Engineer: The target is the Flavobacterium nucleoid-associated protein SAMN05216269_10430, or possibly one domain of it: MDLMGMMGKLKETQQKIEDTKKRLDTVLIDEQSTDGLLKVTLTANRKIKSITIDDTLLEDKDQLEDYLILTLNKAIEKATKTNEAELDAVAKMDMPMIPGMDNLFK

The starting minibinder is: SEERDEKIKEAVHFVLWEVFVLIVTGEPSAEKLQKVIDFLEEKIEKIENDEDPDEEEEEIIEFLKIMIKILRLLLN

Modelled complex:
């Protein structure tokens, strides 16, 4: 692969990653508390789409805050894992190792 | 000679491409990605501060800048 080919491949990969980041705004991640009283939906870009709170959680402000922290952090972790997996897959698909490169480590 | 300079330029771009592919496919942490970005930015700055950067140096800078853009997209 010559220099023009490598530059073109980098630019193509950059564009595909940008397109994938836009698509991840439509990929929904659902999470909930263990008892199901708090439910959240995020995009794979970690944008909050909805929060559903059972009325029983509204009776204790400190309890609601704890539920929010735990459930949102769990949702963010799940969204981050999905985000990273999708972007890594795109990067790996478009950037194959140049033939003979695996022999450099043997 | 001009022919020797072209062979050296292609070898440099080939090595940069292979190292970049290894980094991207190696599932690097956010910390490692940032360290690579910082290293690449330092190399660009060194070349840009040289007096009379030639056409080969400018092409390397463009190549590195695109690599940094990709790494930043992966970093979020």
């Amino acid at each position: 692969m010559d220099l023009m080919g490598m530059m073109g491949k980098l630019k193509e990969t950059q564009q595909k990653i940008e397109d994938t980041k836009k698509r991840l705004d439509t990929v929904l991640i659902d999470e909930q508390s263990t008892d199901g009283l708090l439910k959240v939906t995020l995009t794979a870009n970690r944008k909050i789409k909805s929060i559903t709170i059972d009325d029983t959680l509204l009776e204790d402000k400190d309890q609601l805050e704890d539920y929010l922290i735990l459930t949102l952090n769990k949702a963010i972790e799940k969204a981050t894992k999905t985000n990273e997996a999708e972007l890594d897959a795109v990067a790996k698909m478009d950037m194959p190792m140049i033939p003979g490169m695996d022999n450099l480590f043997k | 000679s001009e022919e020797r300079d072209e062979k050296i330029k292609e070898a440099v771009h080939f090595v940069l491409w292979e190292v970049f592919v290894l980094i991207v496919t190696g599932e690097p942490s956010a910390e490692k990605l940032q360290k690579v970005i910082d290293f690449l930015e330092e190399k660009i700055e060194k070349i840009e501060n040289d007096e009379d950067p030639d056409e080969e140096e400018e092409e390397i800078i463009e190549f590195l800048k695109i690599m940094i853009k990709i790494l930043r997209l992966l970093l979020n």

Analyst: All structures and binding effects here are computed rather than measured.

Engineer: How would binding shift if the binder took on K9L and F63Y?

Analyst: It would likely weaken, so we keep the starting design. Binder Phe63 lies against target Met6, Met7 and Leu10, while Lys9 has no steady partner. A hydroxyl may suit that greasy patch poorly, but the new complex is too uncertain to tell.

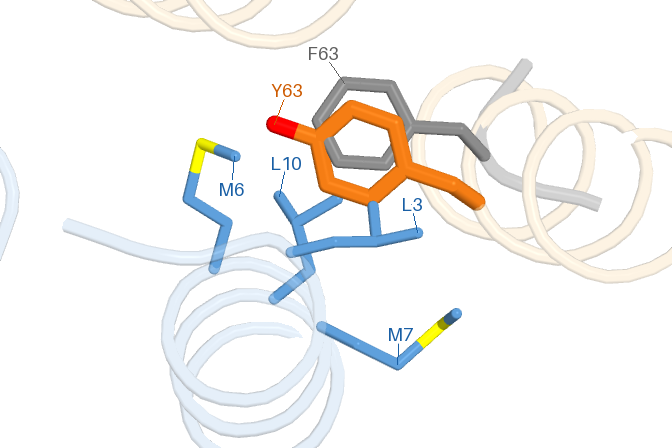
F63Y near target Leu3, Met6, Met7 and Leu10, with the old side chain gray, the new one orange and target residues blue. Each close-up shows one of several predicted models, with close polar atoms joined by dashes; the description keeps to bonds found in a majority of the models.

Engineer: Do F20N and E59M improve affinity?

Analyst: Yes, predicted affinity improves, and both carry forward. The pose shifts, and binder position 20, on helix 1, trades contact with target Leu10 and Met95 for a hydrogen bond to the Pro96 backbone. On helix 3, Met59 nestles against target Leu3, Met4 and Met7, a nonpolar patch that glutamate only grazed.

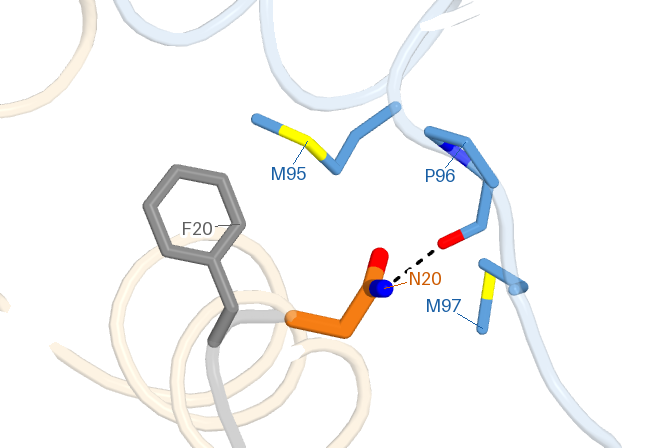
F20N near target Met95, Pro96 and Met97, with the old binder laid onto the new pose.

Engineer: Weaker or stronger: the binder with W17M and M59D?

Analyst: Neither, in the prediction, so neither is kept. Binder Met17 loses tryptophan's contact with target Met101 and Leu104, and Asp59 only brushes the patch methionine covered. Neither large side chain seems essential.

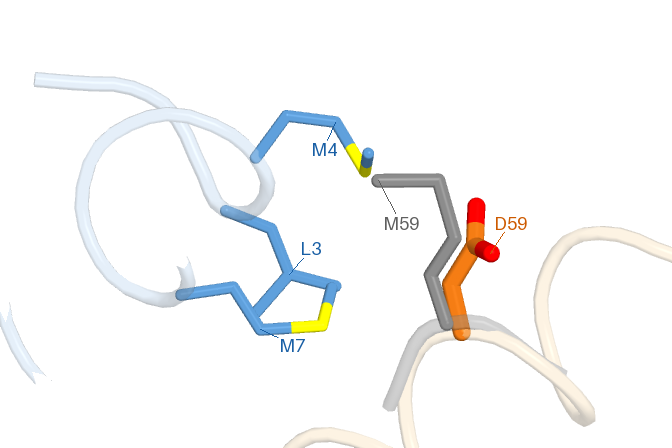
M59D near target Leu3, Met4 and Met7.

Engineer: Do P28R, E58K and F63I damage the interface?

Analyst: No, they likely benefit binding, and this becomes the best design so far. The binder's loop residue Arg28 reaches target Glu84 and forms a salt bridge with Asp88, which proline hardly reached. Binder Ile63 keeps target Leu3, Met6 and Met7 but releases Leu10; position 58 stays unengaged. The charge pairing plausibly helps, though it isn't isolated.

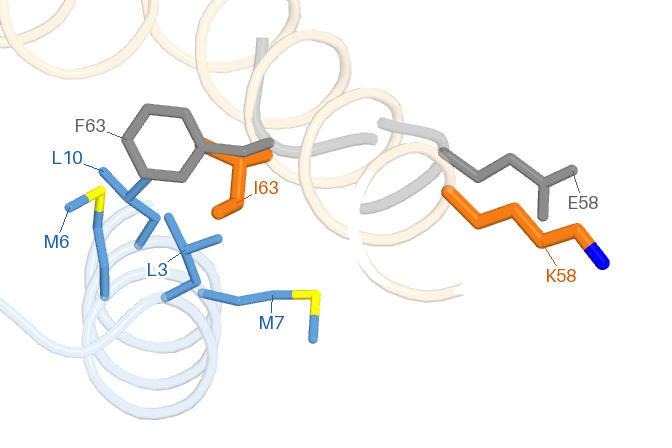
F63I and E58K, with target Leu3, Met6, Met7 and Leu10.

Engineer: What would V21L and I66F do to binding?

Analyst: It would probably weaken, so both are dropped. Binder Phe66 adds target Met7 and Gln14 to isoleucine's Leu10 and Lys11, while Leu21 loses valine's faint touch on target Met101. The pose shifts, perhaps to fit the ring, and binder Asn20 loses its hydrogen bond.

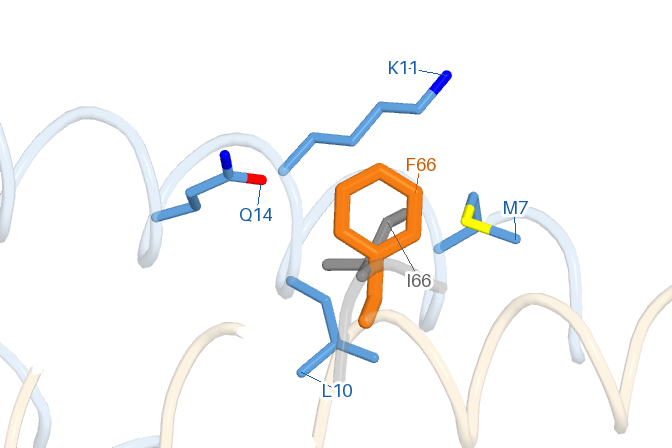
I66F near target Met7, Leu10, Lys11 and Gln14.

Engineer: Is affinity improved by V24K and I70F?

Analyst: No, predicted affinity drops sharply, and both are discarded. Binder Val24 was skimming target Lys92, and Ile70 resting against Gln14. Charge repulsion or crowding could be responsible, but no reliable arrangement emerges to check.

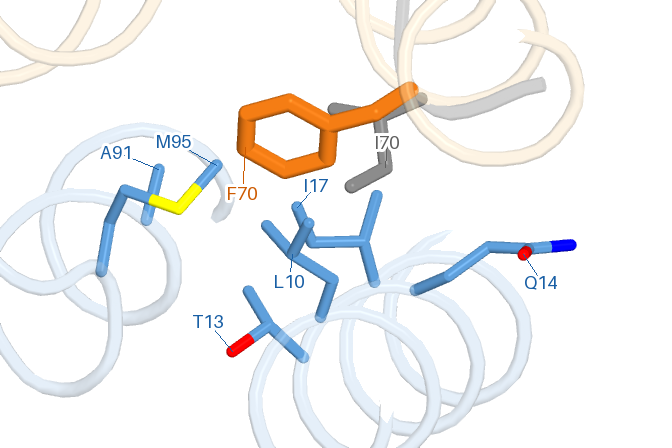
I70F near target Leu10, Thr13, Gln14, Ile17, Ala91 and Met95.

Engineer: Weaker or stronger with I23A and L73R?

Analyst: Weaker in the model, so neither stays. Binder Ala23 meets target Lys92 instead of Ala91 and Met95. Binder Arg73 gains a salt bridge to target Glu18, but gives up leucine's contact with Ile17 and brings positive charge near Lys21. Lost hydrophobic contact may outweigh the bridge.

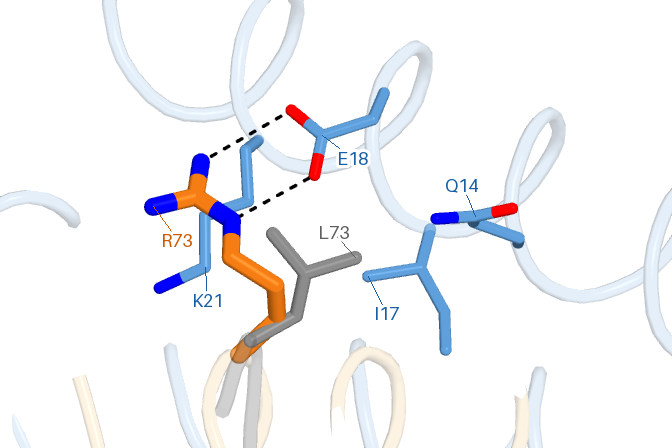
L73R near target Gln14, Ile17, Glu18 and Lys21.

Engineer: Would V21H and L73F harm the interface?

Analyst: Yes, binding likely suffers badly, and we keep neither. Binder Phe73 retains leucine's partners, target Ile17, Glu18 and Lys21, while His21 loses only a marginal contact with target Met101. The contacts don't explain so large a drop.

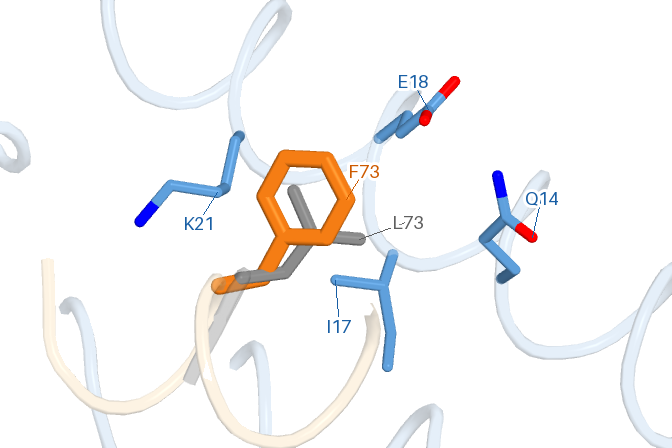
L73F near target Gln14, Ile17, Glu18 and Lys21.

Engineer: How would binding respond to N20D, R28E and K69H?

Analyst: It would likely weaken, leaving the best design so far unchanged. Binder Asp20, lacking asparagine's donor group, loses the bond to target Pro96. Binder Glu28 loses target Glu84 and Asp88, which presumably repel it. Binder His69 keeps target Gln14 and adds a hydrogen bond to Glu18, apparently too little compensation.

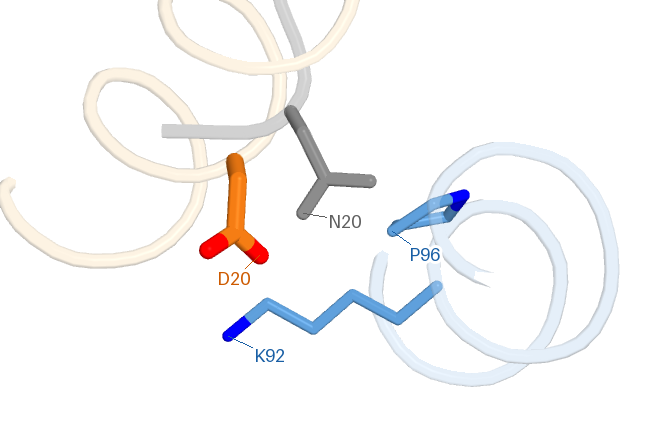
N20D near target Lys92 and Pro96, with the old binder laid onto the new pose.

Engineer: Do E10P and H13Y raise affinity?

Analyst: Yes, computed affinity rises, and both are adopted. Binder position 13 moves from target Met1 to Leu3, a reasonable partner for tyrosine's ring. Position 10 has no steady partner before or after, so any effect of proline is probably indirect.

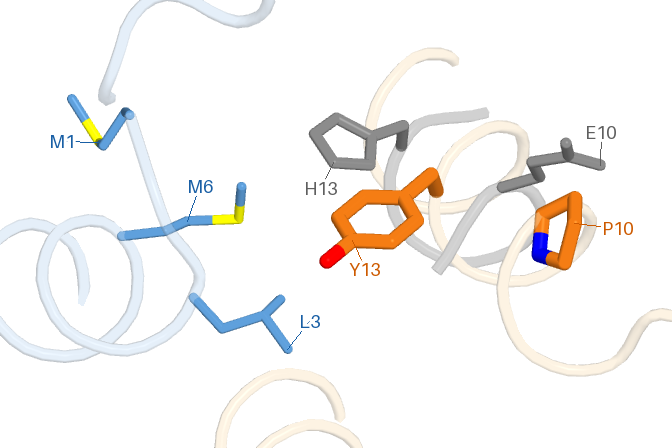
H13Y and E10P, with target Met1, Leu3 and Met6.

Engineer: Stronger or weaker with Y13F and R28L?

Analyst: Predicted weaker, so both are set aside. Binder Phe13 meets target Phe105 instead of Leu3, and Leu28 cannot keep arginine's salt bridge to target Asp88. That again suggests the positive charge matters.

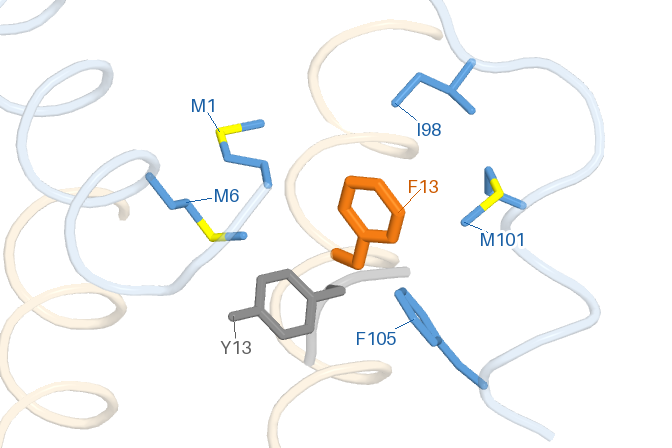
Y13F with target Met1, Met6, Ile98, Met101 and Phe105, the old binder laid onto the new pose.

Engineer: Do V15S and W17S hurt the interface?

Analyst: No, they likely benefit binding, and both carry forward. Binder position 15 stays out of contact, and Ser17 only grazes target Ile98 and Met101, which tryptophan covered. Meanwhile binder Leu16 gains target Ile98, Val19 gains Met95 and Asn20 gains Met97. Removing bulk may let this target loop settle along helix 1.

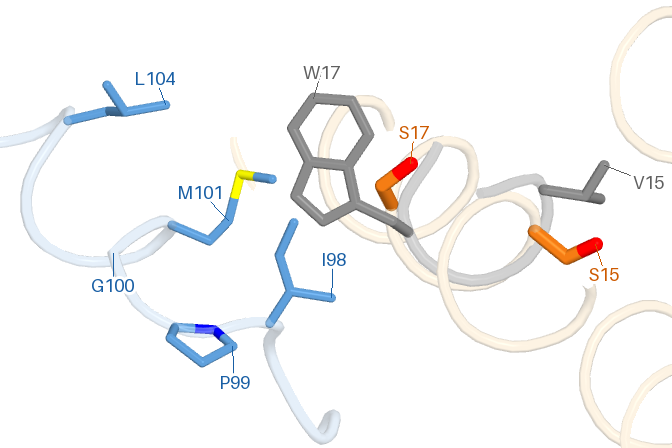
W17S and V15S, with target Ile98, Pro99, Gly100, Met101 and Leu104.

Engineer: How would binding change with M67Y and K69Q?

Analyst: It would probably weaken, so neither is retained. Binder Tyr67 keeps target Leu10 and adds Met95, while Gln69 loosens lysine's contact with target Gln14. The pose shifts, costing binder Val19 its Met95 contact and Asn20 a hydrogen bond it had acquired to the target's Ile98 backbone. The ring may displace that loop.

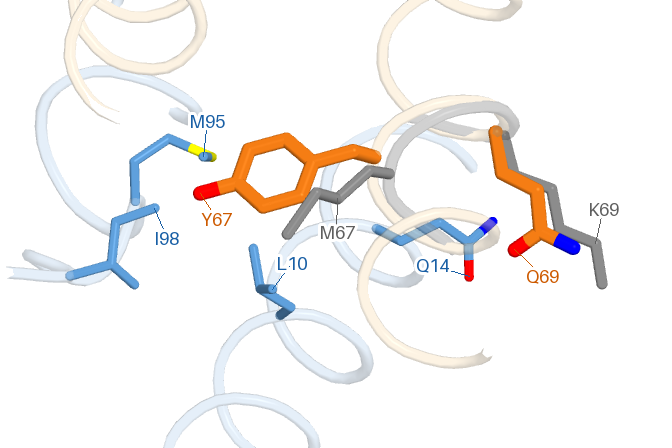
M67Y and K69Q near target Leu10, Gln14, Met95 and Ile98.

Engineer: Does affinity improve with K7E, R28A and I66V?

Analyst: No, predicted affinity falls steeply, and all are rejected. Binder position 7 stays unengaged, and Val66 keeps target Leu10 and Lys11 while adding Met7. Binder Ala28 forfeits arginine's bonds to target Asp88 and the Glu84 backbone, the likeliest cause, though Asn20 also loses its Ile98 bond.

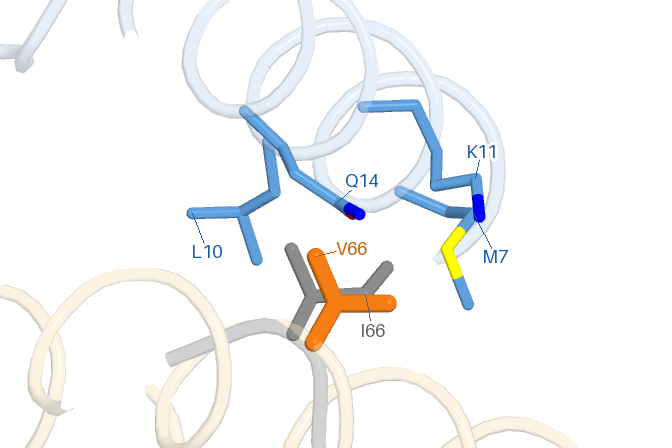
I66V near target Met7, Leu10, Lys11 and Gln14.

Engineer: Weaker or stronger with N20W, V24W and I63L?

Analyst: Weaker as modelled, so none is kept. Binder Trp20 spreads over target Met95 through Ile98, keeping the Pro96 hydrogen bond but not the Ile98 one. Binder Trp24 meets target Lys92, abandoning valine's Met97, Met101 and Phe105, while Leu63 keeps isoleucine's partners. The tryptophans may be too large for this loop.

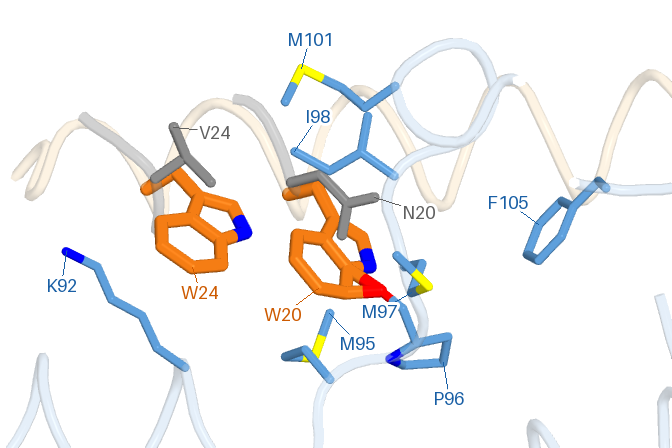
N20W and V24W near target Lys92, Met95, Pro96, Met97, Ile98, Met101 and Phe105.

Engineer: Would Y13E and I63W damage the interface?

Analyst: Yes, binding likely suffers severely, so both are dropped. Binder Glu13 withdraws from target Ile98, tyrosine's current partner and a poor match for a charge. Binder Trp63 adds target Leu10 to isoleucine's contacts, but Asn20 and Arg28 lose hydrogen bonds to the target backbone, perhaps because its bulk disturbs the fit.

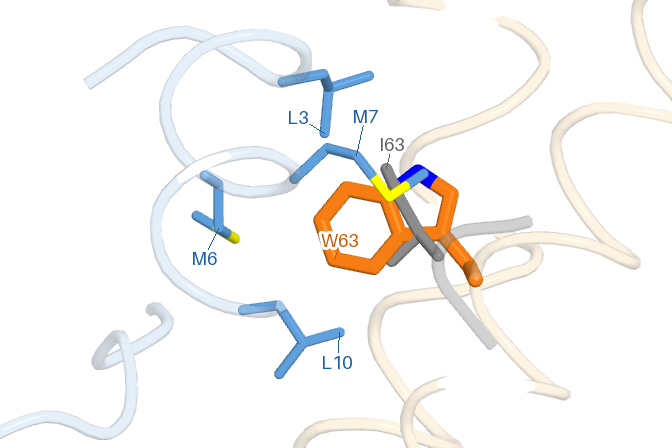
I63W near target Leu3, Met6, Met7 and Leu10.

Engineer: Which design is best overall?

Analyst: The one combining E10P, H13Y, V15S, W17S, F20N, P28R, E58K, E59M and F63I. It has a confidently modelled interface and is predicted to bind far better than the start: SEERDEKIKPAVYFSLSEVNVLIVTGERSAEKLQKVIDFLEEKIEKIENDEDPDEEEKMIIEILKIMIKILRLLLN

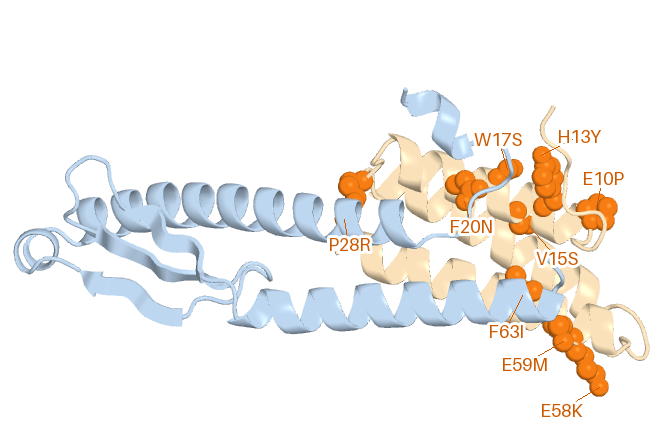
The final complex, with the target pale blue, the binder pale orange and side chains that differ from the start as orange spheres.

Engineer: What does this target want from a binder?

Analyst: The predictions favor moderately sized nonpolar side chains with well-placed polar anchors. On binder helix 1, Tyr13, Leu16, Val19, Ile23 and Val24 meet the target's methionine-rich stretch from Ala91 to Phe105, with a small residue at 17. Binder Asn20 bonds to the target backbone at Pro96 and Ile98, and Arg28 pairs with target Asp88. On helix 3, binder Met59, Ile63, Ile66, Met67, Ile70 and Leu73 follow the target helix from Leu3 to Lys21, though position 59 appears tolerant.

The predictions argue against replacing binder Asn20 or Arg28, putting charge at 13, 24 or 73, and placing aromatic rings at 24, 63, 66, 67, 70 or 73. Every candidate combines substitutions, so these individual preferences remain inferences.